The most distinctive residue at this site on bacterial tRNA-specific adenosine deaminase is an isoleucine on a β-strand, around which the starting nanobody gathers side chains from CDR1 and CDR2. All structures and outcomes below come from computation, and no affinity has been measured.

Target sequence: MAEALEEARQAAEVGEIPVGAVLVRAGQIIARAHNARELDKDPTAHAELIVMREAAVLLGDWRLNECTLYVTLEPCFMCAGGIVNARVGTLVYGASDPKAGAVGSLGNVVADPRLNHRPDVIGGVGEAASADLLRTFFRARRKGGELGPRGRPDAAAGATEGRPGPA

Starting nanobody: QVQLQESGGGLVQAGGSLRLSCAASGSSVSISPVTWYRQAPGKQREWVATMFKYGELLYASSVEGRFTLSRDNAKNTVYLQMNSLKPEDTAVYYCNLSRRGEQYWGQGTQVTVSS

Folding the sequences together gives this model.
């Protein structure tokens, strides 16, 4: 998980939402990535999909059933589907995602008994660090950007006082 | 179906030791990840440690070096040996087993560490 968190930190440095992932086989990291939607101009460039594609190329096989996927945030519906399709053996995630998560929050794609494959799942691993990184990223966008995402002019110093906390 | 039973909690002085047990039925601890979580009053449940099915171990930084996971496959039981206990370790400890996307929880065992 520490390596996935490092990838998430790198994402934040380049303006991506700080989600990082690593794929491990036989105790070795064989792929690592962070979100790259803005950098690659690709709506599907989530950390999870990137590492699964890279691992499949390295191993010469689309099946990742001997692999453990570590990701800092609960996978969305797209990535959860990809995890099932890739036959990932074990999923480890950090923070829950109540707005978009598909591994227990909005639904549970990886646990549907009708599927041919269902990974083992461990959540909450390093959750505080993952959540802190996300919270810090979004708070900085509000404070540092009068011209932040979507142009919120009231994001100047003191704009968060008296408001509900960040989402 | 799958059921988990925690035991071994209690009251202990700071610096003391306890061993928690998680006995499983309906599934084997040797083929599924088993995880300990804890929840102090008024706090969110936090991850403590995980034993993966191949025997790989992960620990939260707050407990690394003090807590040790082990298992007894014949008894279908995972143990958490807690040494050098601190008052901040006071919590209800929950055992979790994950199998094929499903999550199974025990009822919890109270650990209280007095100063």
């Amino acid at each position: 998980m520490a390596e996935a968190l490092e990838e998430a930190r790198q994402a934040a440095e380049v303006g991506e939402i700080p989600v990082g992932a690593v794929l491990v086989r036989a105790g070795q990291i064989i792929a690592r990535a962070h979100n790259a939607r803005e950098l690659d101009k690709d709506p599907t460039a989530h950390a999870e999909l990137i590492v699964m594609r890279e691992a499949a190329v390295l191993l010469g096989d689309w099946r990742l059933n001997e692999c453990t996927l570590y990701v800092t945030l609960e996978p969305c519906f797209m990535c959860a589907g990809g995890i099932v399709n890739a036959r990932v053996g074990t999923l480890v995630y950090g923070a829950s995602d109540p707005k978009a998560g598909a591994v227990g929050s909005l639904g549970n794609v990886v646990a549907d008994p009708r599927l041919n494959h269902r990974p083992d799942v461990i959540g909450g691993v390093g959750e505080a660090a993952s959540a802190d990184l996300l919270r810090t990223f979004f708070r900085a966008r509000r404070k540092g950007g009068e011209l932040g995402p979507r142009g919120r002019p009231d994001a100047a110093a003191g704009a968060t006082e008296g408001r509900p906390g960040p989402a | 179906q799958v059921q988990l039973q925690e035991s071994g909690g209690g009251l202990v002085q700071a610096g003391g030791s306890l061993r928690l047990s998680c006995a499983a039925s309906g599934s084997s601890v040797s083929i599924s990840p088993v995880t300990w979580y804890r929840q102090a009053p008024g706090k969110q449940r936090e991850w403590v440690a995980t034993m993966f099915k191949y025997g790989e171990l992960l620990y939260a930084s707050s407990v690394e070096g003090r807590f040790t996971l082990s298992r007894d496959n014949a008894k279908n039981t995972v143990y958490l040996q807690m040494n050098s206990l601190k008052p901040e370790d006071t919590a209800v400890y929950y055992c979790n087993l994950s199998r094929r996307g499903e999550q199974y929880w025990g009822q919890g065992t109270q650990v209280t560490v007095s100063s």

Numbering runs sequentially along each chain, with no antibody scheme. The isoleucine is target Ile122, covered by binder Pro33, Thr50 and Phe52. On either side of it, binder Ser98 and Gln103 hydrogen-bond to the backbone of target Val121, and framework Tyr37 to that of target Gly123. Each step changes the best design so far and is compared with it.

## Step 1: Phe52Ser + Leu58Phe

In CDR2, Phe52 rests on target Val92 and Ile122, and Leu58 on target Tyr70. Predicted affinity is much lower, so the pair is dropped. The binder cannot be placed reliably. Lost hydrophobic cover at 52 is a plausible cause, but so is crowding at 58.

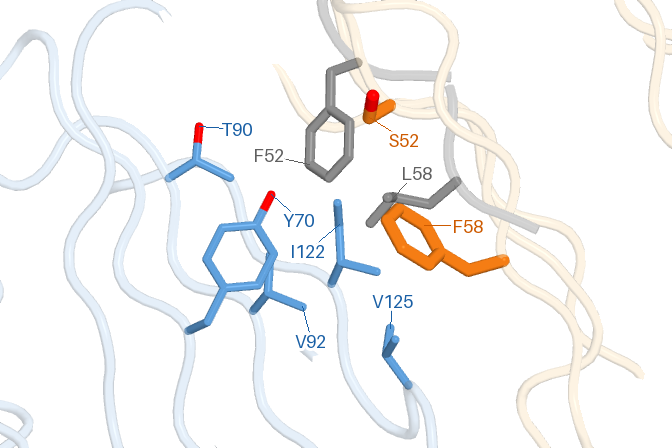
Phe52Ser + Leu58Phe near target Tyr70, Val92 and Ile122, with old side chains gray, new ones orange and target residues blue. Each close-up shows one of several predicted models, with close polar atoms joined by dashes; the description keeps to bonds found in a majority of the models.

## Step 2: Arg100Glu

Arg100 in CDR3 hydrogen-bonds to target Asp120 through its backbone. Reversing its charge is predicted to be harmless, though with no gain it is not kept. Glutamate makes the same bond, presumably because that bond needs no particular side chain.

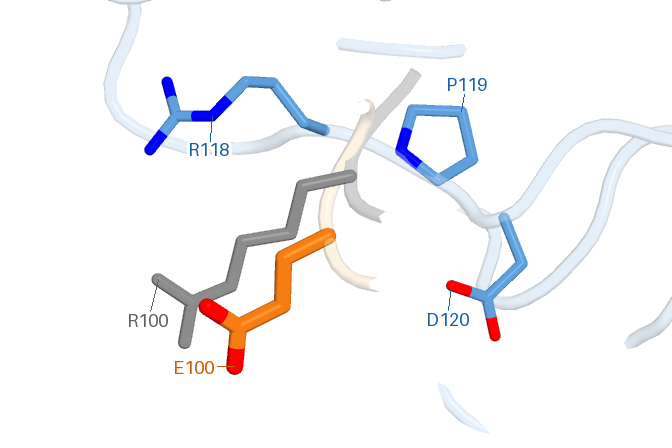
Arg100Glu beside target Arg118, Pro119 and Asp120.

## Step 3: Pro33Asn

Pro33 in CDR1 lies against target Asp120 and Ile122. The change is predicted to be harmful, and proline stays. No dependable binding geometry emerges, so perhaps this version of the interface needs the ring's packing or stiffness.

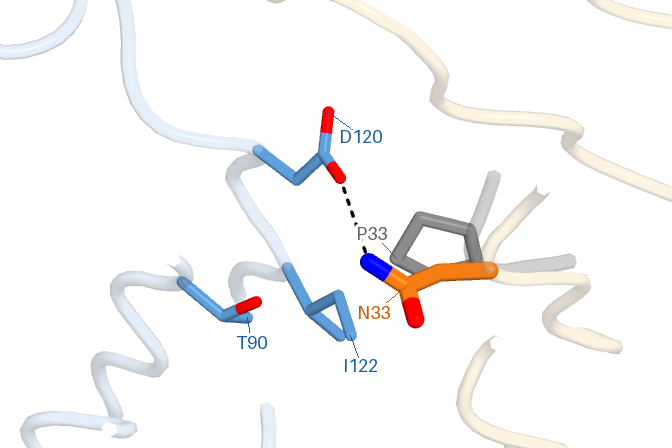
Pro33Asn near target Thr90, Asp120 and Ile122.

## Step 4: Arg100Trp + Gln103Ile

Both CDR3 residues make hydrogen bonds, Arg100 to target Asp120 and Gln103 to the backbone of target Val121. Predicted affinity falls sharply, and the pair is discarded. The new contacts are uncertain. Isoleucine cannot replace glutamine's side-chain bond, although the bulky tryptophan could also be responsible.

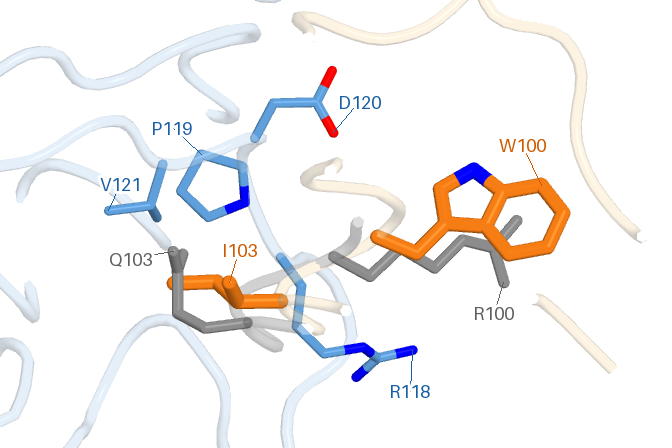
Arg100Trp + Gln103Ile along target Arg118 to Val121.

## Step 5: Pro33His + Ser98Ile

Pro33 contacts target Asp120 and Ile122, while Ser98 in CDR3 bonds to the target's Val121 backbone. Together the changes lower predicted affinity, and neither is kept. The modelled complex is too uncertain to interpret, though either larger side chain might crowd the strand.

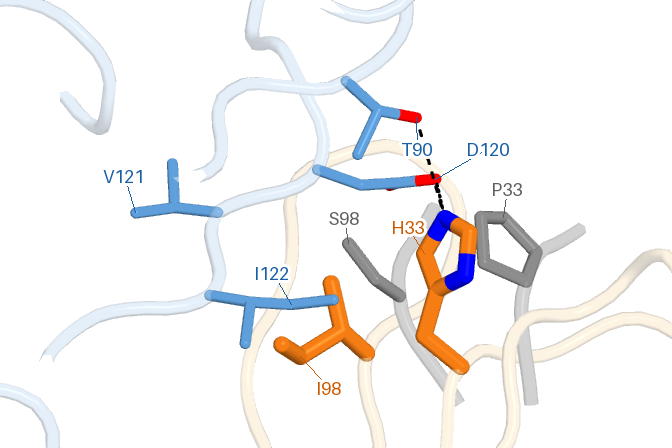
Pro33His + Ser98Ile near target Asp120, Val121 and Ile122.

## Step 6: Phe52Ile + Ser98Pro

This pair replaces the ring over target Val92 and Ile122 and the serine bonded to target Val121. Predicted affinity is higher, making this the best design so far.

Pro98 sits against target Asp120 and Val121, while Ile52 only grazes the surface. The binder shifts: its Glu56 gains a hydrogen bond to target Tyr70, and its Arg100 and Gly101 lose their backbone bonds to target Asp120 and Pro119. Proline may set a useful CDR3 shape, but the two changes cannot be credited separately.

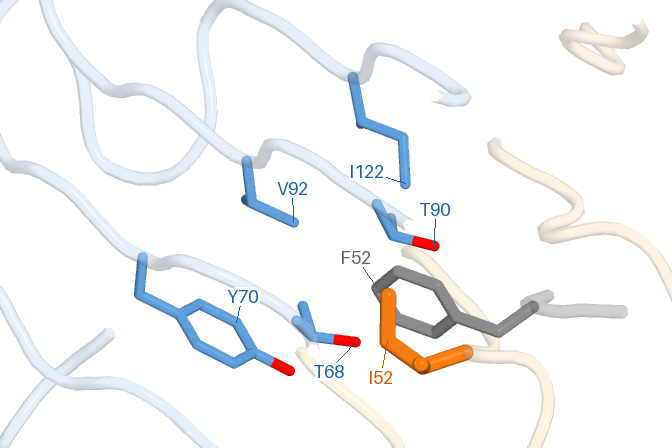
Phe52Ile among target Thr68, Tyr70, Val92 and Ile122.

## Step 7: Leu58Ile

Leu58 is the CDR2 residue that started out against target Tyr70. Predicted affinity is essentially unchanged with its isomer, so leucine remains. Ile58 just brushes target Tyr70 and Val125, suggesting that close packing here is not critical.

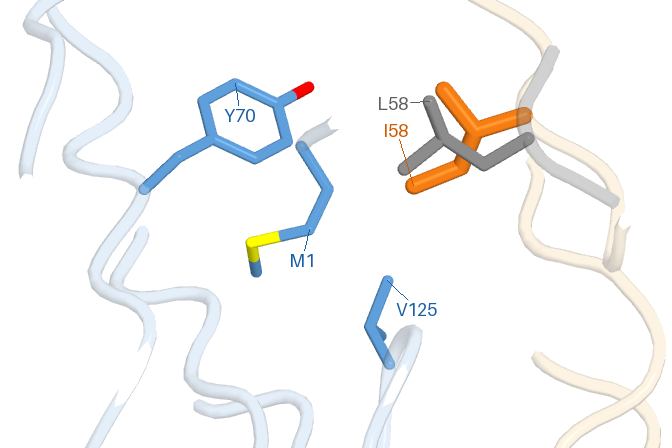
Leu58Ile near target Tyr70 and Val125.

## Step 8: Pro98Asn

The new CDR3 proline contacts target Asp120 and Val121. Swapping it for asparagine is predicted to be very harmful, and it stays. No reliable bound arrangement is found, which fits the idea that the compact ring supplies both fit and backbone restraint.

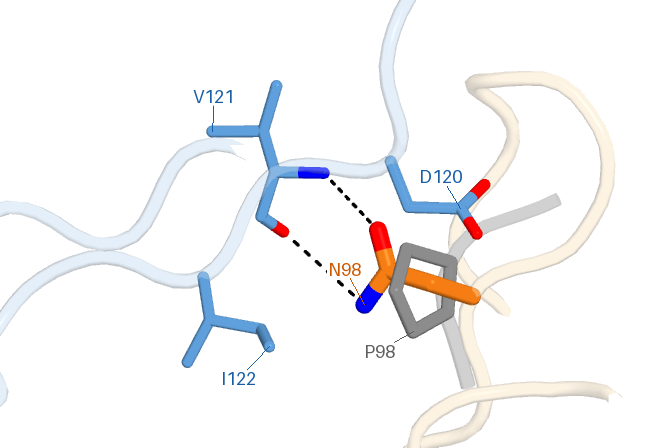
Pro98Asn beside target Asp120, Val121 and Ile122.

## Step 9: Thr35Ile

Thr35 in CDR1 makes only light contact with target Ile122. Isoleucine gives much lower predicted affinity and is rejected. The binder's placement becomes uncertain, possibly because there is no room for a larger side chain, even next to a hydrophobic partner.

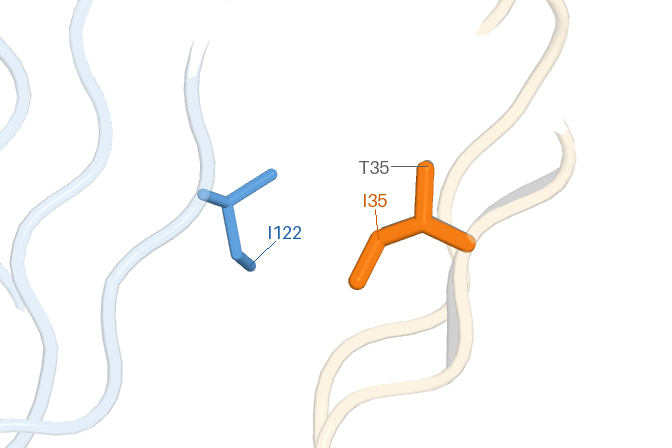
Thr35Ile next to target Ile122.

## Step 10: Glu56Ile

Glu56 in CDR2 hydrogen-bonds to target Tyr70. The change lowers predicted affinity and is dropped. Ile56 settles against target Gly27, and binder Ile52 packs more closely with target Tyr70 and Ile122. The added packing apparently fails to repay the lost polar bond.

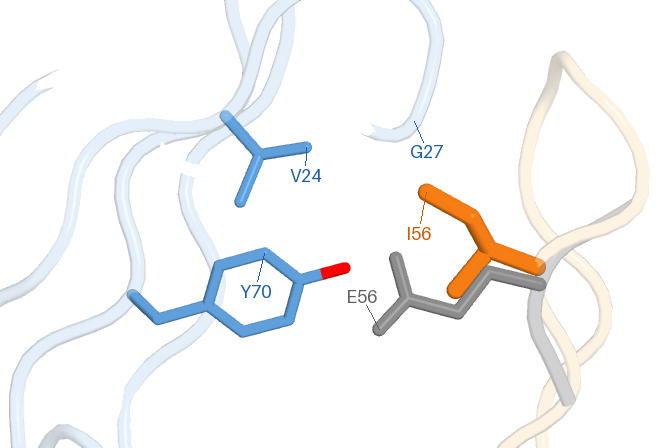
Glu56Ile near target Val24, Gly27 and Tyr70.

## Step 11: Pro33Asn

Pro33 still lies against target Asp120 and Ile122, now in a binder carrying Ile52 and Pro98. This time asparagine is predicted to be harmless, though it is not adopted. It keeps the Ile122 contact and hydrogen-bonds to target Thr90 and Asp120. The contrast with step 3 suggests that the shifted binder lets these bonds compensate for losing proline.

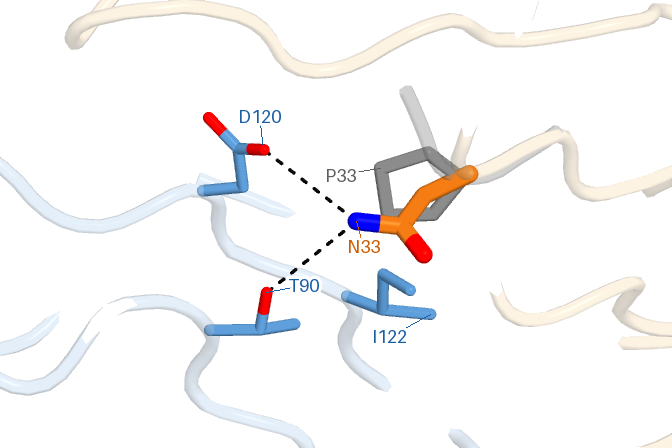
Pro33Asn with target Thr90, Asp120 and Ile122.

## Step 12: Pro33Asn + Thr35Ser

Both CDR1 positions face target Ile122, with Pro33 also contacting Asp120 and Thr35 touching only lightly. The combination is predicted to be helpful and is carried forward.

Asn33 makes the same contacts as in step 11, and Ser35 still only skims Ile122. The binder shifts, and its Lys53 forms a salt bridge with target Asp120. Since Asn33 alone is neutral, serine appears to make the difference in this pairing. Removing a methyl group may let the binder settle, consistent with the predicted cost of isoleucine at 35.

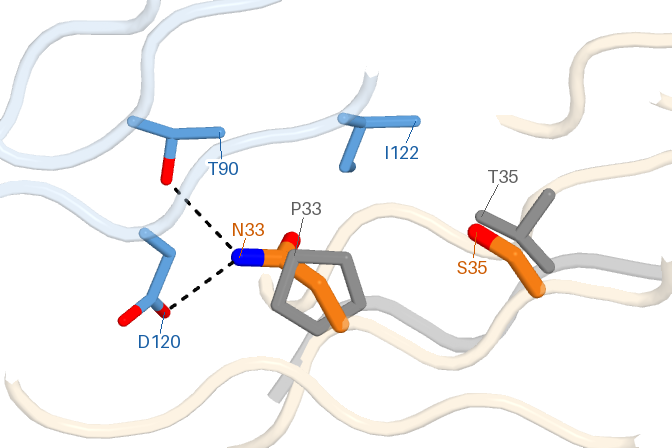
Pro33Asn + Thr35Ser facing target Thr90, Asp120 and Ile122.

## Step 13: Arg99Tyr

Arg99 in CDR3 has marginal contact with target Asp120. Predicted affinity is lower with tyrosine, so arginine stays. Tyr99 is just as peripheral, while binder Trp47 gains contact with target Gly126 and the Lys53 salt bridge disappears. The effect may be indirect, through the shape of the loop.

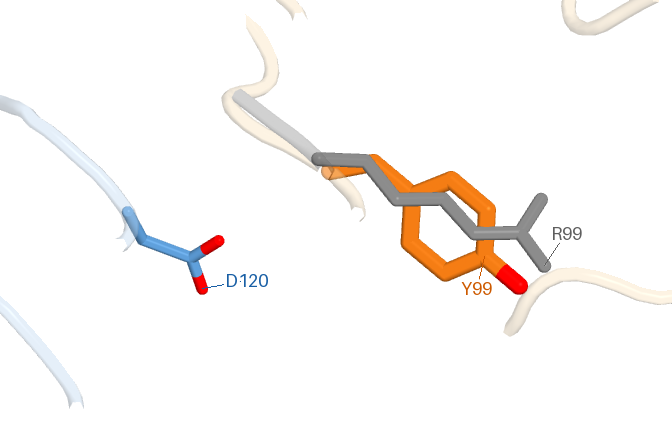
Arg99Tyr beside target Asp120.

## Step 14: Arg100Glu

By now binder Arg100 only grazes target Arg118 and Asp120. Glutamate raises predicted affinity and is kept. Its contacts are equally light and do not explain the gain. An acid may suit nearby Arg118 better in the shifted geometry, which could be why the same change is neutral in step 2.

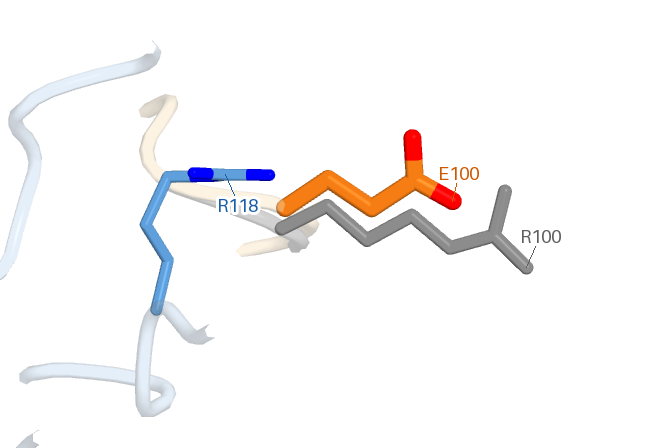
Arg100Glu near target Arg118.

## Step 15: Lys53His

Lys53 in CDR2 holds the salt bridge to target Asp120. Histidine is predicted to be helpful and joins the best design so far.

His53 lightly touches target Thr68 and Thr90, and binder Asn33 loses its bond to Asp120. Meanwhile binder Tyr54 leaves target Glu66 to lie against Val24, Gly27 and Thr68. Better seating of this neighbouring ring probably outweighs the lost polar contacts.

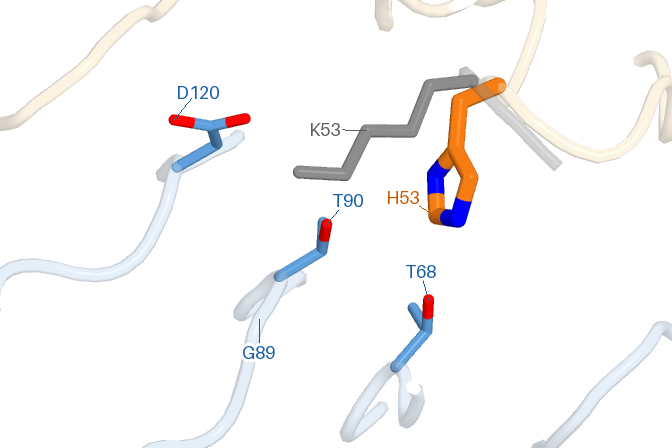
Lys53His among target Thr68, Thr90 and Asp120.

## Step 16: Pro98Phe

Here an aromatic ring replaces the CDR3 proline resting on target Asp120 and Val121. Predicted affinity is far lower, and proline is retained.

Phe98 contacts the same residues, and binder Asn33 and Gly101 gain bonds to Asp120. However, binder Tyr37 and Gln103 lose their bonds to the target backbone, and Tyr54 leaves target Thr68. The extra bulk likely pushes the binder out of alignment with the strand.

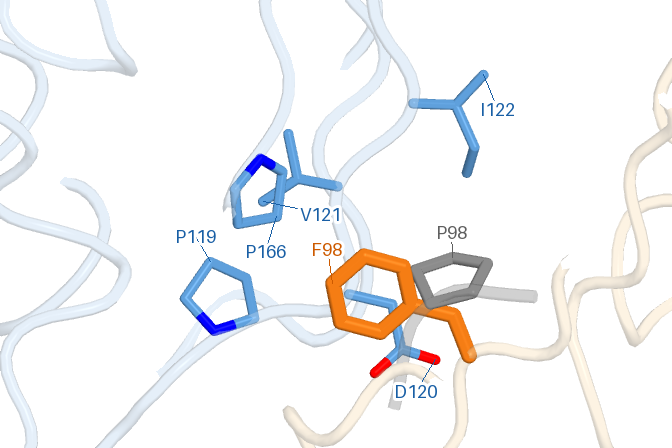
Pro98Phe along target Pro119 to Ile122.

## Step 17: Tyr54Asp

Tyr54 in CDR2 covers target Val24, Gly27 and Thr68 and hydrogen-bonds to Tyr70. Aspartate is predicted to be harmful and is not kept. It scarcely reaches Val24 and Gly27, and a backbone bond from binder Glu100 to target Asp120 is also lost. A short, charged side chain seems poorly suited to this largely nonpolar patch.

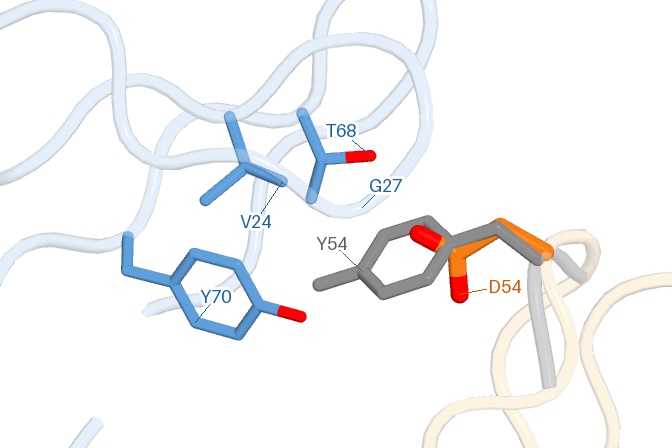
Tyr54Asp near target Val24, Gly27, Thr68 and Tyr70.

## Step 18: Arg99Asn

Binder Arg99 still only brushes target Asp120. With asparagine, predicted affinity drops, so the change is discarded. The local contact is similar, but binder Tyr54 loses its packing against target Thr68. As with tyrosine, this hints that arginine supports the binder's geometry in a way its own contacts do not reveal.

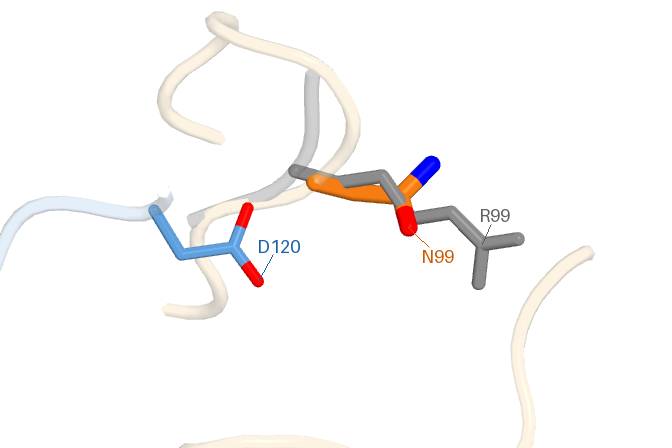
Arg99Asn beside target Asp120.

## What the target wants

The best design overall comes from step 15 and carries Pro33Asn + Thr35Ser + Phe52Ile + Lys53His + Ser98Pro + Arg100Glu. Its predicted affinity is much higher than the starting nanobody's, and its interface is modelled with confidence.

Final sequence: QVQLQESGGGLVQAGGSLRLSCAASGSSVSISNVSWYRQAPGKQREWVATMIHYGELLYASSVEGRFTLSRDNAKNTVYLQMNSLKPEDTAVYYCNLPREGEQYWGQGTQVTVSS

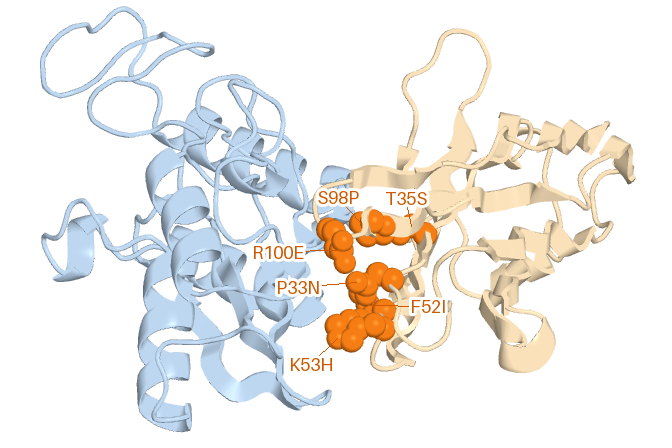
The final complex, with the target pale blue, the binder pale orange and side chains that differ from the start as orange spheres.

The predictions favor a close fit along target Asp120 to Val125. Binder Pro98 lies against Asp120 and Val121, while Tyr37 and Gln103 supply side chains that hydrogen-bond to the target backbone. Compact Asn33 and Thr50 cover target Ile122, with Asn33 also bonding to Thr90. Two binder aromatics extend the interface: Trp47 over Gly124 and Val125, and Tyr54 over Val24, Gly27 and Thr68, with a bond to Tyr70.

Around that core, the predictions favor a small serine at binder position 35, histidine at 53, arginine at 99 and, in the later geometry, glutamate at 100. They disfavor extra bulk at 35, asparagine or phenylalanine in place of Pro98, a short acid at 54 and a hydrophobic replacement for Glu56. Added contacts do not reliably raise predicted affinity, and a change that does nothing in one background can be worth retesting after the binder shifts.